The target is the bacterial pilus assembly protein PilM.

Target sequence: LPMGANTIGILDIGNTMTTLSVMQNGKIIYTREQVFGGKQLTLEIQSRYGLSLEEASRAKKDRSLPDDYEIEVLDPFLDAVVQQAARSLQFFFSSSQFNEIDHILLA

Starting binder sequence: SSRRVYVWSFRALRALAIVDEARRQGRLDEEAREALRELLRALEDGGMDLSSEQRRRFREKVKEALEGNIDALDEVIDIFKEVLKELV

The two are predicted to dock like this:
């Protein structure tokens, strides 16, 4: 991180939760969670290809999915992730309280 | 598996959010044009954790959008989606 970056944001896109946190001097001072994550992708794979949950999870990890996966399933999901990320960060975009944030970690 | 972490400047992410909204609306107003210029500045300042190939494509498509090719906005956002794909 650049010199002087004492306050950072962390956008964590987990399986069931997407969490936006602000860390200052090594301490989390703000946190907000939304029910959204990789599980939605797994469920859509399961539904579109008639797989069990375990099969869908494995296929997602192994990238062993039909040719239409990226266009029909993955891209719409990633488009939703972009929207969720923008919404989660909107509070910080307009807040003077958080104008000291220099960087966001995407995880 | 290990989690990947990408470091992006706050200003770059704010600019990217404005560009995404313009993409969804199908319009490139002055606010969106300024956001595209900010993305170029952030890219050159190292404010986006991208591979060399991603940086080259990003720069190219941002410039194309500024020249009036609004379809290039889709490709700008697609590069960000490539980063997000590694996180989900």
């Amino acid at each position: 991180l650049p010199m002087g970056a004492n306050t950072i944001g962390i956008l964590d896109i987990g399986n069931t939760m997407t969490t936006l946190s602000v860390m200052q001097n090594g301490k989390i001072i703000y946190t907000r969670e939304q029910v959204f994550g990789g599980k939605q992708l797994t469920l859509e794979i399961q539904s579109r290809y008639g797989l069990s949950l375990e099969e869908a999870s494995r296929a997602k990890k192994d990238r062993s999915l039909p040719d239409d996966y990226e266009i029909e399933v993955l891209d719409p999901f990633l488009d939703a992730v972009v929207q969720q990320a923008a919404r989660s960060l909107q509070f910080f975009f307009s807040s003077s309280q958080f104008n000291e944030i220099d960087h966001i970690l995407l995880a | 598996s290990s989690r990947r972490v990408y470091v992006w400047s706050f200003r770059a992410l704010r600019a990217l959010a404005i560009v995404d909204e313009a993409r969804r609306q199908g319009r490139l107003d002055e606010e969106a044009r300024e956001a595209l210029r900010e993305l170029l500045r952030a890219l050159e300042d190292g404010g986006m954790d991208l591979s060399s190939e991603q940086r080259r494509r990003f720069r190219e498509k941002v410039k194309e959008a500024l020249e009036g090719n609004i379809d290039a906005l889709d490709e700008v956002i697609d590069i960000f989606k490539e980063v997000l794909k590694e996180l989900v």

Every structure and outcome here is a model's prediction, and none has been measured.

## Positions 14 and 20

What do R14A and D20A do to predicted binding? They weaken it. Ala14 still touches the target's Phe93, but Ala20 scarcely reaches Val82, where Asp20 rested. The binder's Arg24 also loses its salt bridge and hydrogen bond to target Asp79. Trimming this first helix may loosen its fit, and the starting binder remains the working design.

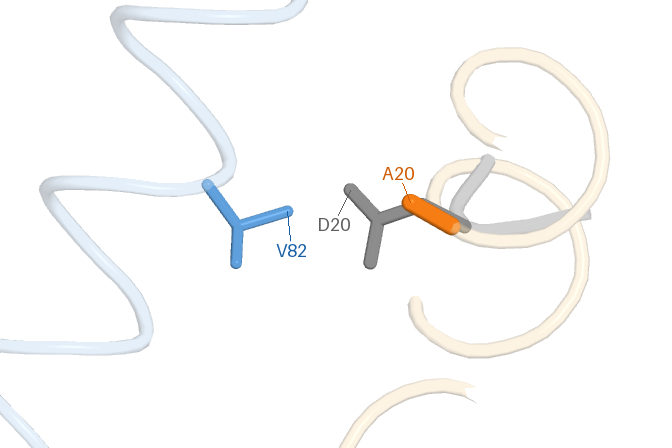
D20A beside target Val82, with the old side chain gray, the new one orange and target residues blue. In every panel, a dashed line is a polar contact in that particular model; the description keeps to bonds found in a majority of the models.

## Positions 13 and 77

Do L13E and I77V make a better or a worse binder? A far worse one, by prediction. Leu13 lies against the target's Leu89 and Ile104, while Glu13 keeps only Leu89. Binder position 77 merely grazes the target either way, so the likelier cost is a charge among hydrophobic side chains.

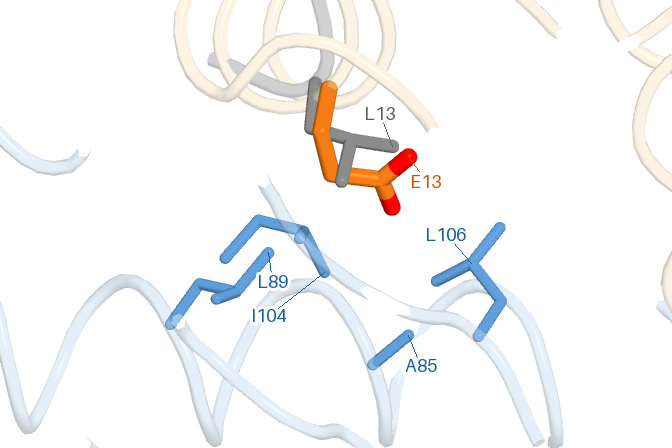
L13E near target Ala85, Leu89, Ile104 and Leu106.

## Positions 87 and 88

What affinity change is expected from L87Q and V88W? A large decrease. At the binder's tip, Trp88 reaches beyond target Phe77 to Ile13, Gly38, Leu78 and Val81. But polar Gln87 gives up target Leu106, and binder Leu84 loses Val82. Added bulk may disturb the neighboring fit.

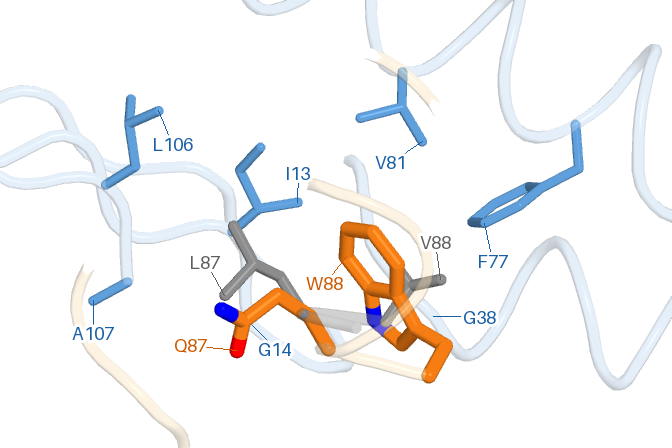
V88W and L87Q near target Ile13, Phe77, Val81, Leu106 and Ala107.

## Positions 77 and 84

Is predicted binding enhanced by I77F and L84M? No, it is diminished. In the binder's fourth helix, Phe77 finds no lasting contact, and Met84 keeps target Val81 but loses Val82. Binder Arg23 also loses its salt bridge to Asp79, suggesting that the disturbance spreads to the first helix.

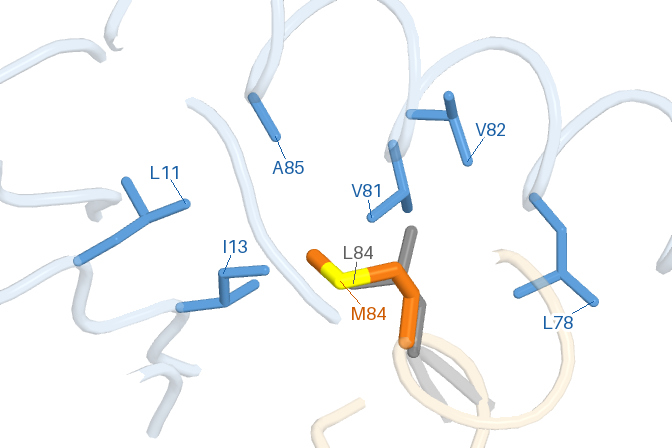
L84M near target Leu78, Val81, Val82 and Ala85.

## Positions 23 and 24

How should R23Q with R24M rank against the working design? Below it in predicted binding. Both arginines pair with the target's Asp79. Gln23 makes no stable contact, and Met24 keeps only Gln83. Removing both positive charges beside this acid plausibly explains the loss.

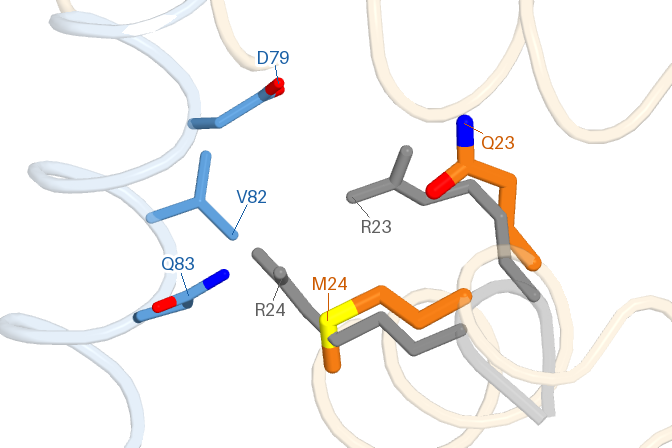
R24M and R23Q near target Asp79, Val82 and Gln83.

## Positions 6 and 8

What do Y6F and W8F do to binding? Nothing notable is predicted. These strand residues keep their backbone hydrogen bonds to target Leu106 and Ile104, respectively. Phe6 stops packing against Leu106, but Phe8 still does, so a smaller ring seems sufficient. The working design stays unchanged.

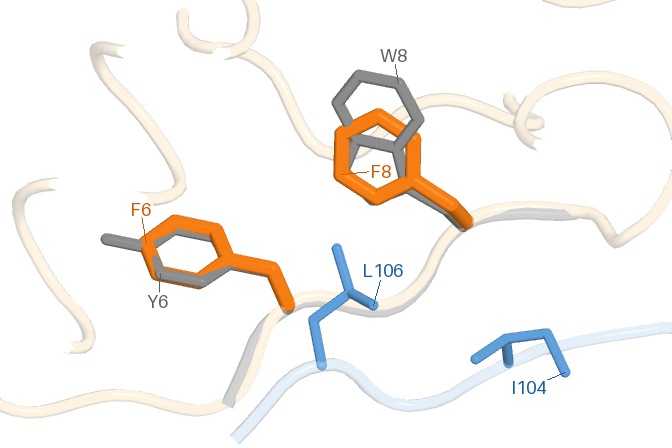
W8F and Y6F beside target Ile104 and Leu106.

## Positions 10 and 84

Is the binder better or worse with F10L and L84D? Far worse in the prediction, which cannot place it reliably. Phe10 normally nestles among target Phe92, Phe93, Ile101 and Ile104, and Leu84 covers Val81 and Val82. An acid against those valines is probably costly, though the two effects cannot be separated.

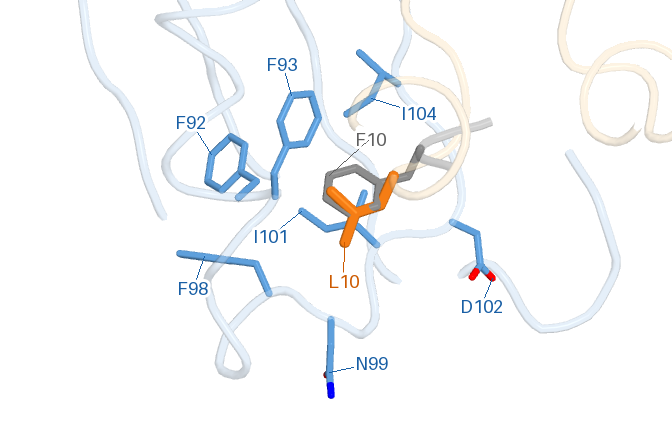
F10L, laid onto the earlier pose, near target Phe92, Phe93, Ile101 and Ile104.

## Positions 4 and 14

How is affinity expected to move with R4E and R14K? Hardly at all. Loop position 4 only brushes target Leu106 and Ala107, whichever charge it carries. Lys14 leans on target Phe93 as Arg14 does, presumably through a similar hydrocarbon stem.

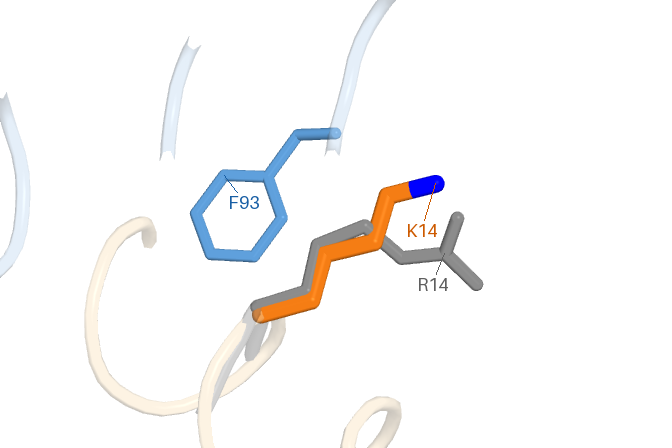
R14K beside target Phe93.

## Positions 7 and 81

Do V7F and K81R enhance predicted binding? No, they reduce it. Phe7 keeps valine's contacts with target His103 and Leu105, and Arg81 keeps lysine's salt bridges to Asp75 and Asp79. Elsewhere some contacts form, while binder Phe10 loses Phe92 and Leu13 loses Leu89. The contacts give no clear cause.

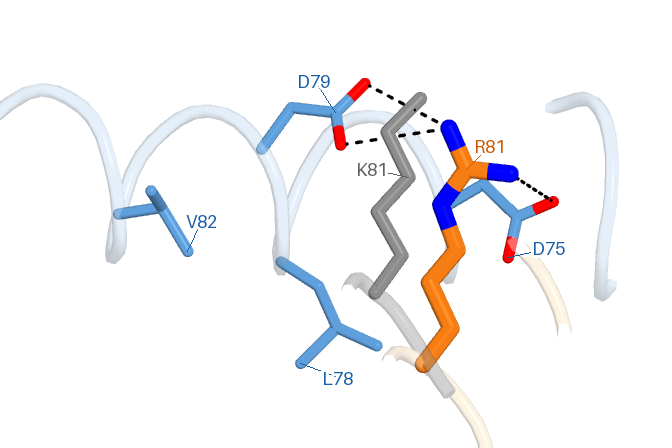
K81R near target Asp75, Leu78, Asp79 and Val82.

## Positions 4 and 17

Where do R4L and A17K place the design? Level with the working design in predicted binding. Leu4 stays peripheral. Lys17 adds target Ala86 to alanine's contact with Phe93, but binder Leu13 and Asp20 lose Leu89 and Val82, so gains and losses may cancel.

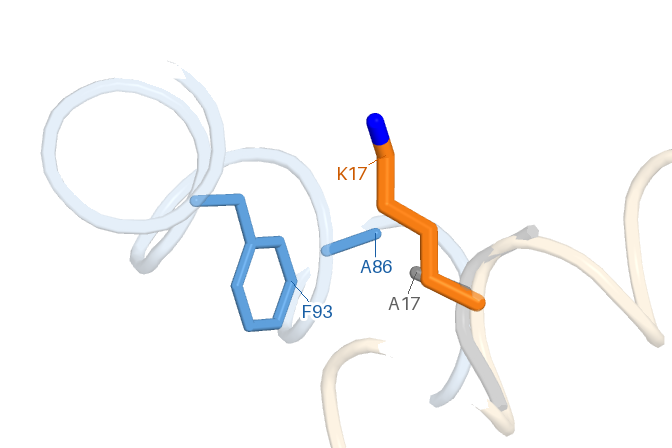
A17K beside target Ala86 and Phe93.

## Positions 8 and 77

What happens to predicted binding with W8R and I77W? It weakens sharply, and no dependable arrangement emerges. Arginine replaces a ring that covers target Leu106, while tryptophan adds bulk where Ile77 only skims Val82. Either could disrupt the fit.

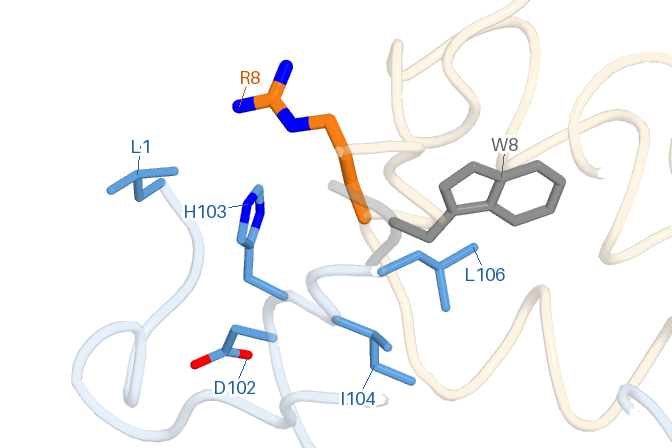
W8R near target His103, Ile104 and Leu106.

## Positions 23 and 81

Do R23N and K81F leave a better or a worse binder? A much worse one, the model predicts. Neither new residue holds a contact, so the salt bridges from Arg23 to target Asp79 and from Lys81 to Asp75 and Asp79 vanish. This acidic patch appears to need positive partners.

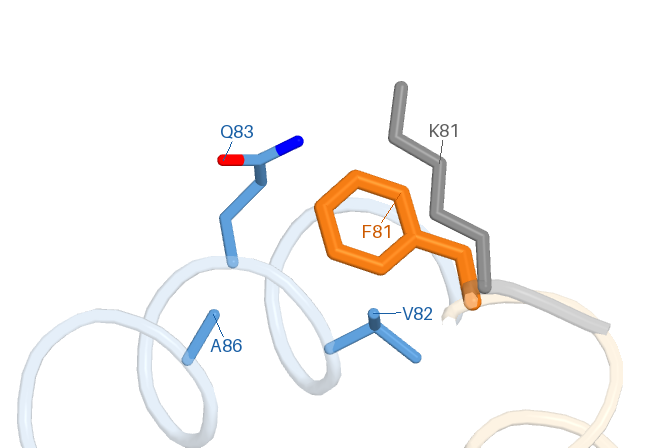
K81F near target Val82, Gln83 and Ala86, with the old binder laid onto the new pose.

## Positions 81 and 86

What is the expected affinity change for K81R with E86Q? None to speak of. Arg81 preserves the salt bridges to target Asp75 and Asp79, and binder position 86 has no lasting contact either way. Arginine seems acceptable here, which casts suspicion on V7F in the earlier pairing.

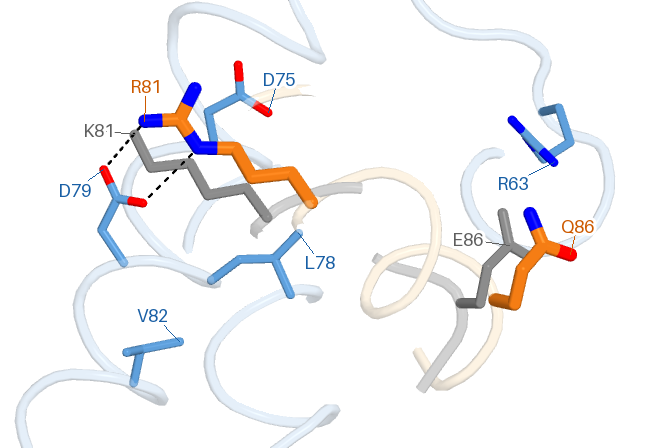
K81R and E86Q, with target Arg63, Asp75, Leu78 and Asp79.

## Positions 4 and 62

Is binding enhanced by R4G and V62A? No, it is predicted to be essentially unaltered. Position 4 remains at the fringe even without a side chain, and position 62, in the third helix, has no stable target contact. Neither seems to contribute much.

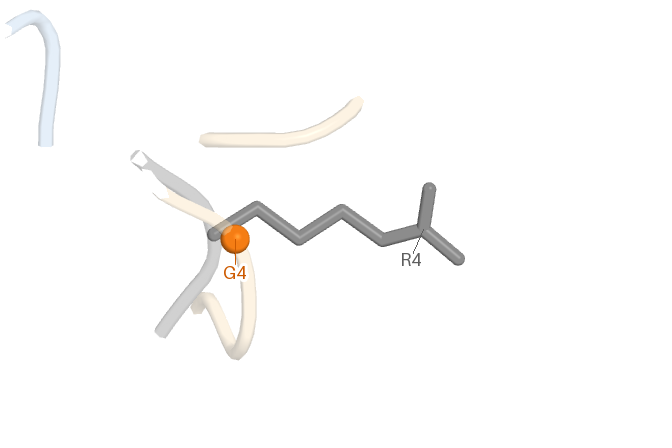
R4G, with no target residue close enough to draw.

## Positions 6 and 7

How does Y6F with V7E rank against the working design? About level in predicted binding. Phe6 retains the backbone bond to target Leu106, and Glu7 touches His103 and Leu105 as valine does. This side of the strand may be exposed enough to accept a charge.

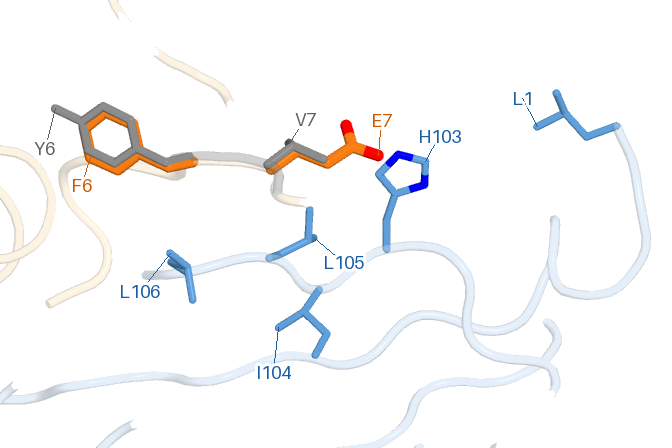
V7E and Y6F near target His103, Ile104, Leu105 and Leu106.

## Positions 13 and 81

What do L13K and K81R do to predicted binding? They weaken it greatly, leaving the binder's placement uncertain. Since K81R is tolerated alongside E86Q, suspicion falls on Lys13. The site against target Leu89 and Ile104 seems to reject either charge.

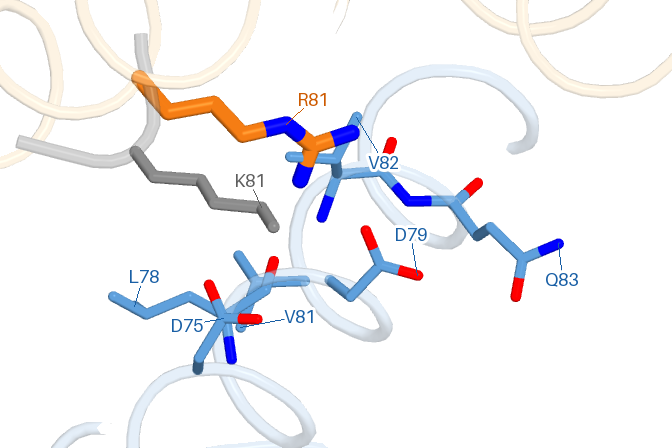
K81R, laid onto the earlier pose, near target Asp75, Leu78 and Asp79.

## Positions 83 and 84

Better or worse with V83T and L84K? Far worse by prediction, with no trustworthy model of the complex. Binder Val83 hardly meets target Leu106, whereas Leu84 sits on Val81 and Val82. As with aspartate, a charge at 84 is the likelier problem.

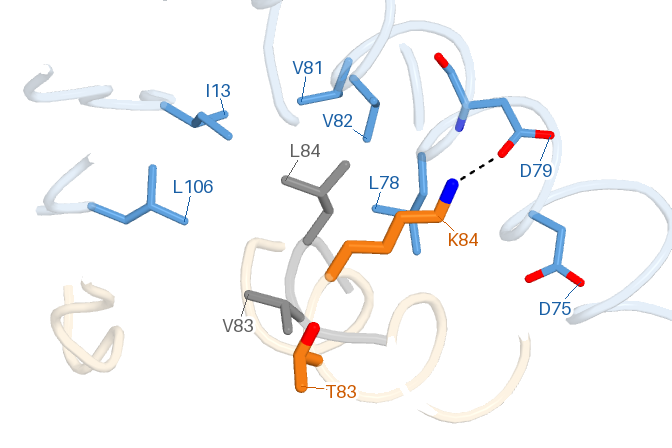
L84K and V83T near target Leu78, Val81, Val82 and Leu106.

## Positions 17 and 24

What affinity change is expected from A17L and R24W? An increase. Position 17 trades target Phe93 for Ala86. Trp24 lies against Asp79, giving up arginine's salt bridge, hydrogen bond and Gln83 contact, while binder Arg23 still pairs with that acid. Binder Phe10 gains Leu89 but loses Phe92 and Ile104. Larger nonpolar side chains may seat the helix better, though neither change is tested alone. This becomes the working design.

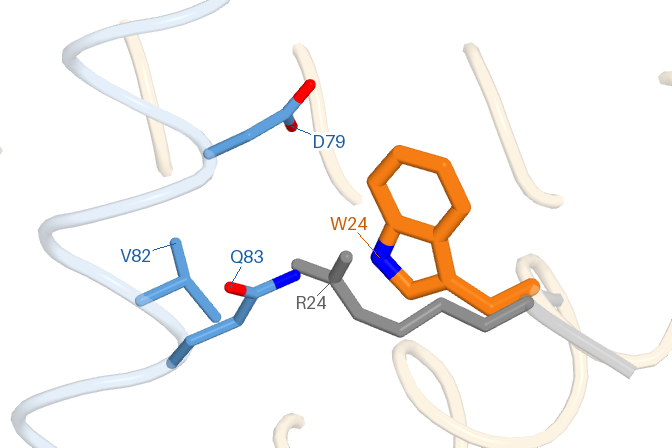
R24W near target Asp79, Val82 and Gln83.

## Positions 8 and 10

Is binding enhanced by adding W8F and F10G? Yes, in the prediction. Phe8 keeps tryptophan's contacts with target Ile104 and Leu106. Gly10 sheds the ring's packing, but its backbone now bonds to Ile101 as well as Asp102. Binder Arg11 gains a salt bridge to Glu100, and Arg14 bonds to the backbone of Asn99. Glycine may let the helix approach this target loop, although W8F, neutral in its earlier pairing, could contribute. Both changes are kept.

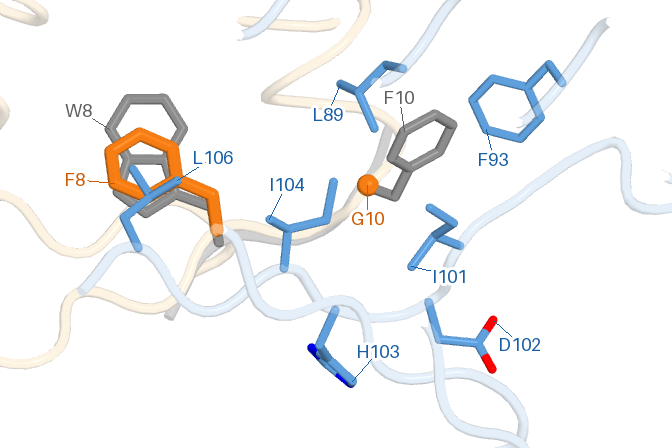
F10G and W8F near target Phe93, Ile101, Asp102, Ile104 and Leu106.

## What PilM wants from a binder

The best design by prediction carries W8F, F10G, A17L and R24W: SSRRVYVFSGRALRALLIVDEARWQGRLDEEAREALRELLRALEDGGMDLSSEQRRRFREKVKEALEGNIDALDEVIDIFKEVLKELV

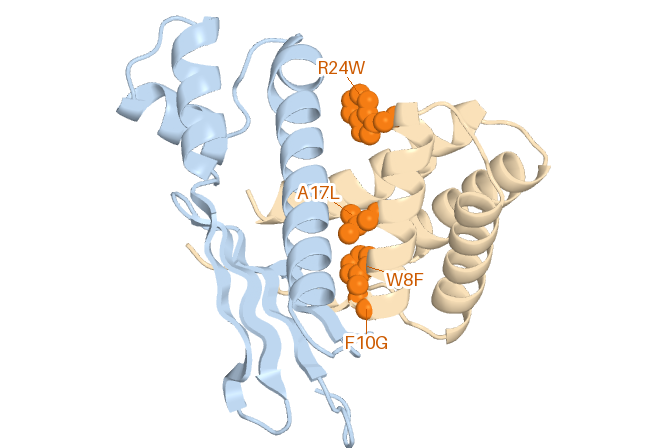
The final complex, with the target pale blue, the binder pale orange and changed side chains as orange spheres.

The predictions favor a binder strand paired with target Ile104 and Leu106, with an aromatic ring at position 8. They favor leucines at binder positions 13, 84 and 87, covering the hydrophobic surface around target Leu89, Val81 and Leu106, and positive residues at 23 and 81, facing Asp75 and Asp79.

Leu17 with Trp24 is favored as a pair. In that setting, so is Gly10 with Phe8, which leaves binder Arg11 and Arg14 engaging the target loop at Asn99 and Glu100. Position 4 tolerates wide variation.

The predictions argue against charges at 13 or 84 and against stripping positive residues from the acidic patch. Less certainly, since the changes come in pairs, they discourage arginine at 8, a polar residue at 87, and bulky rings at 7, 77 or 88.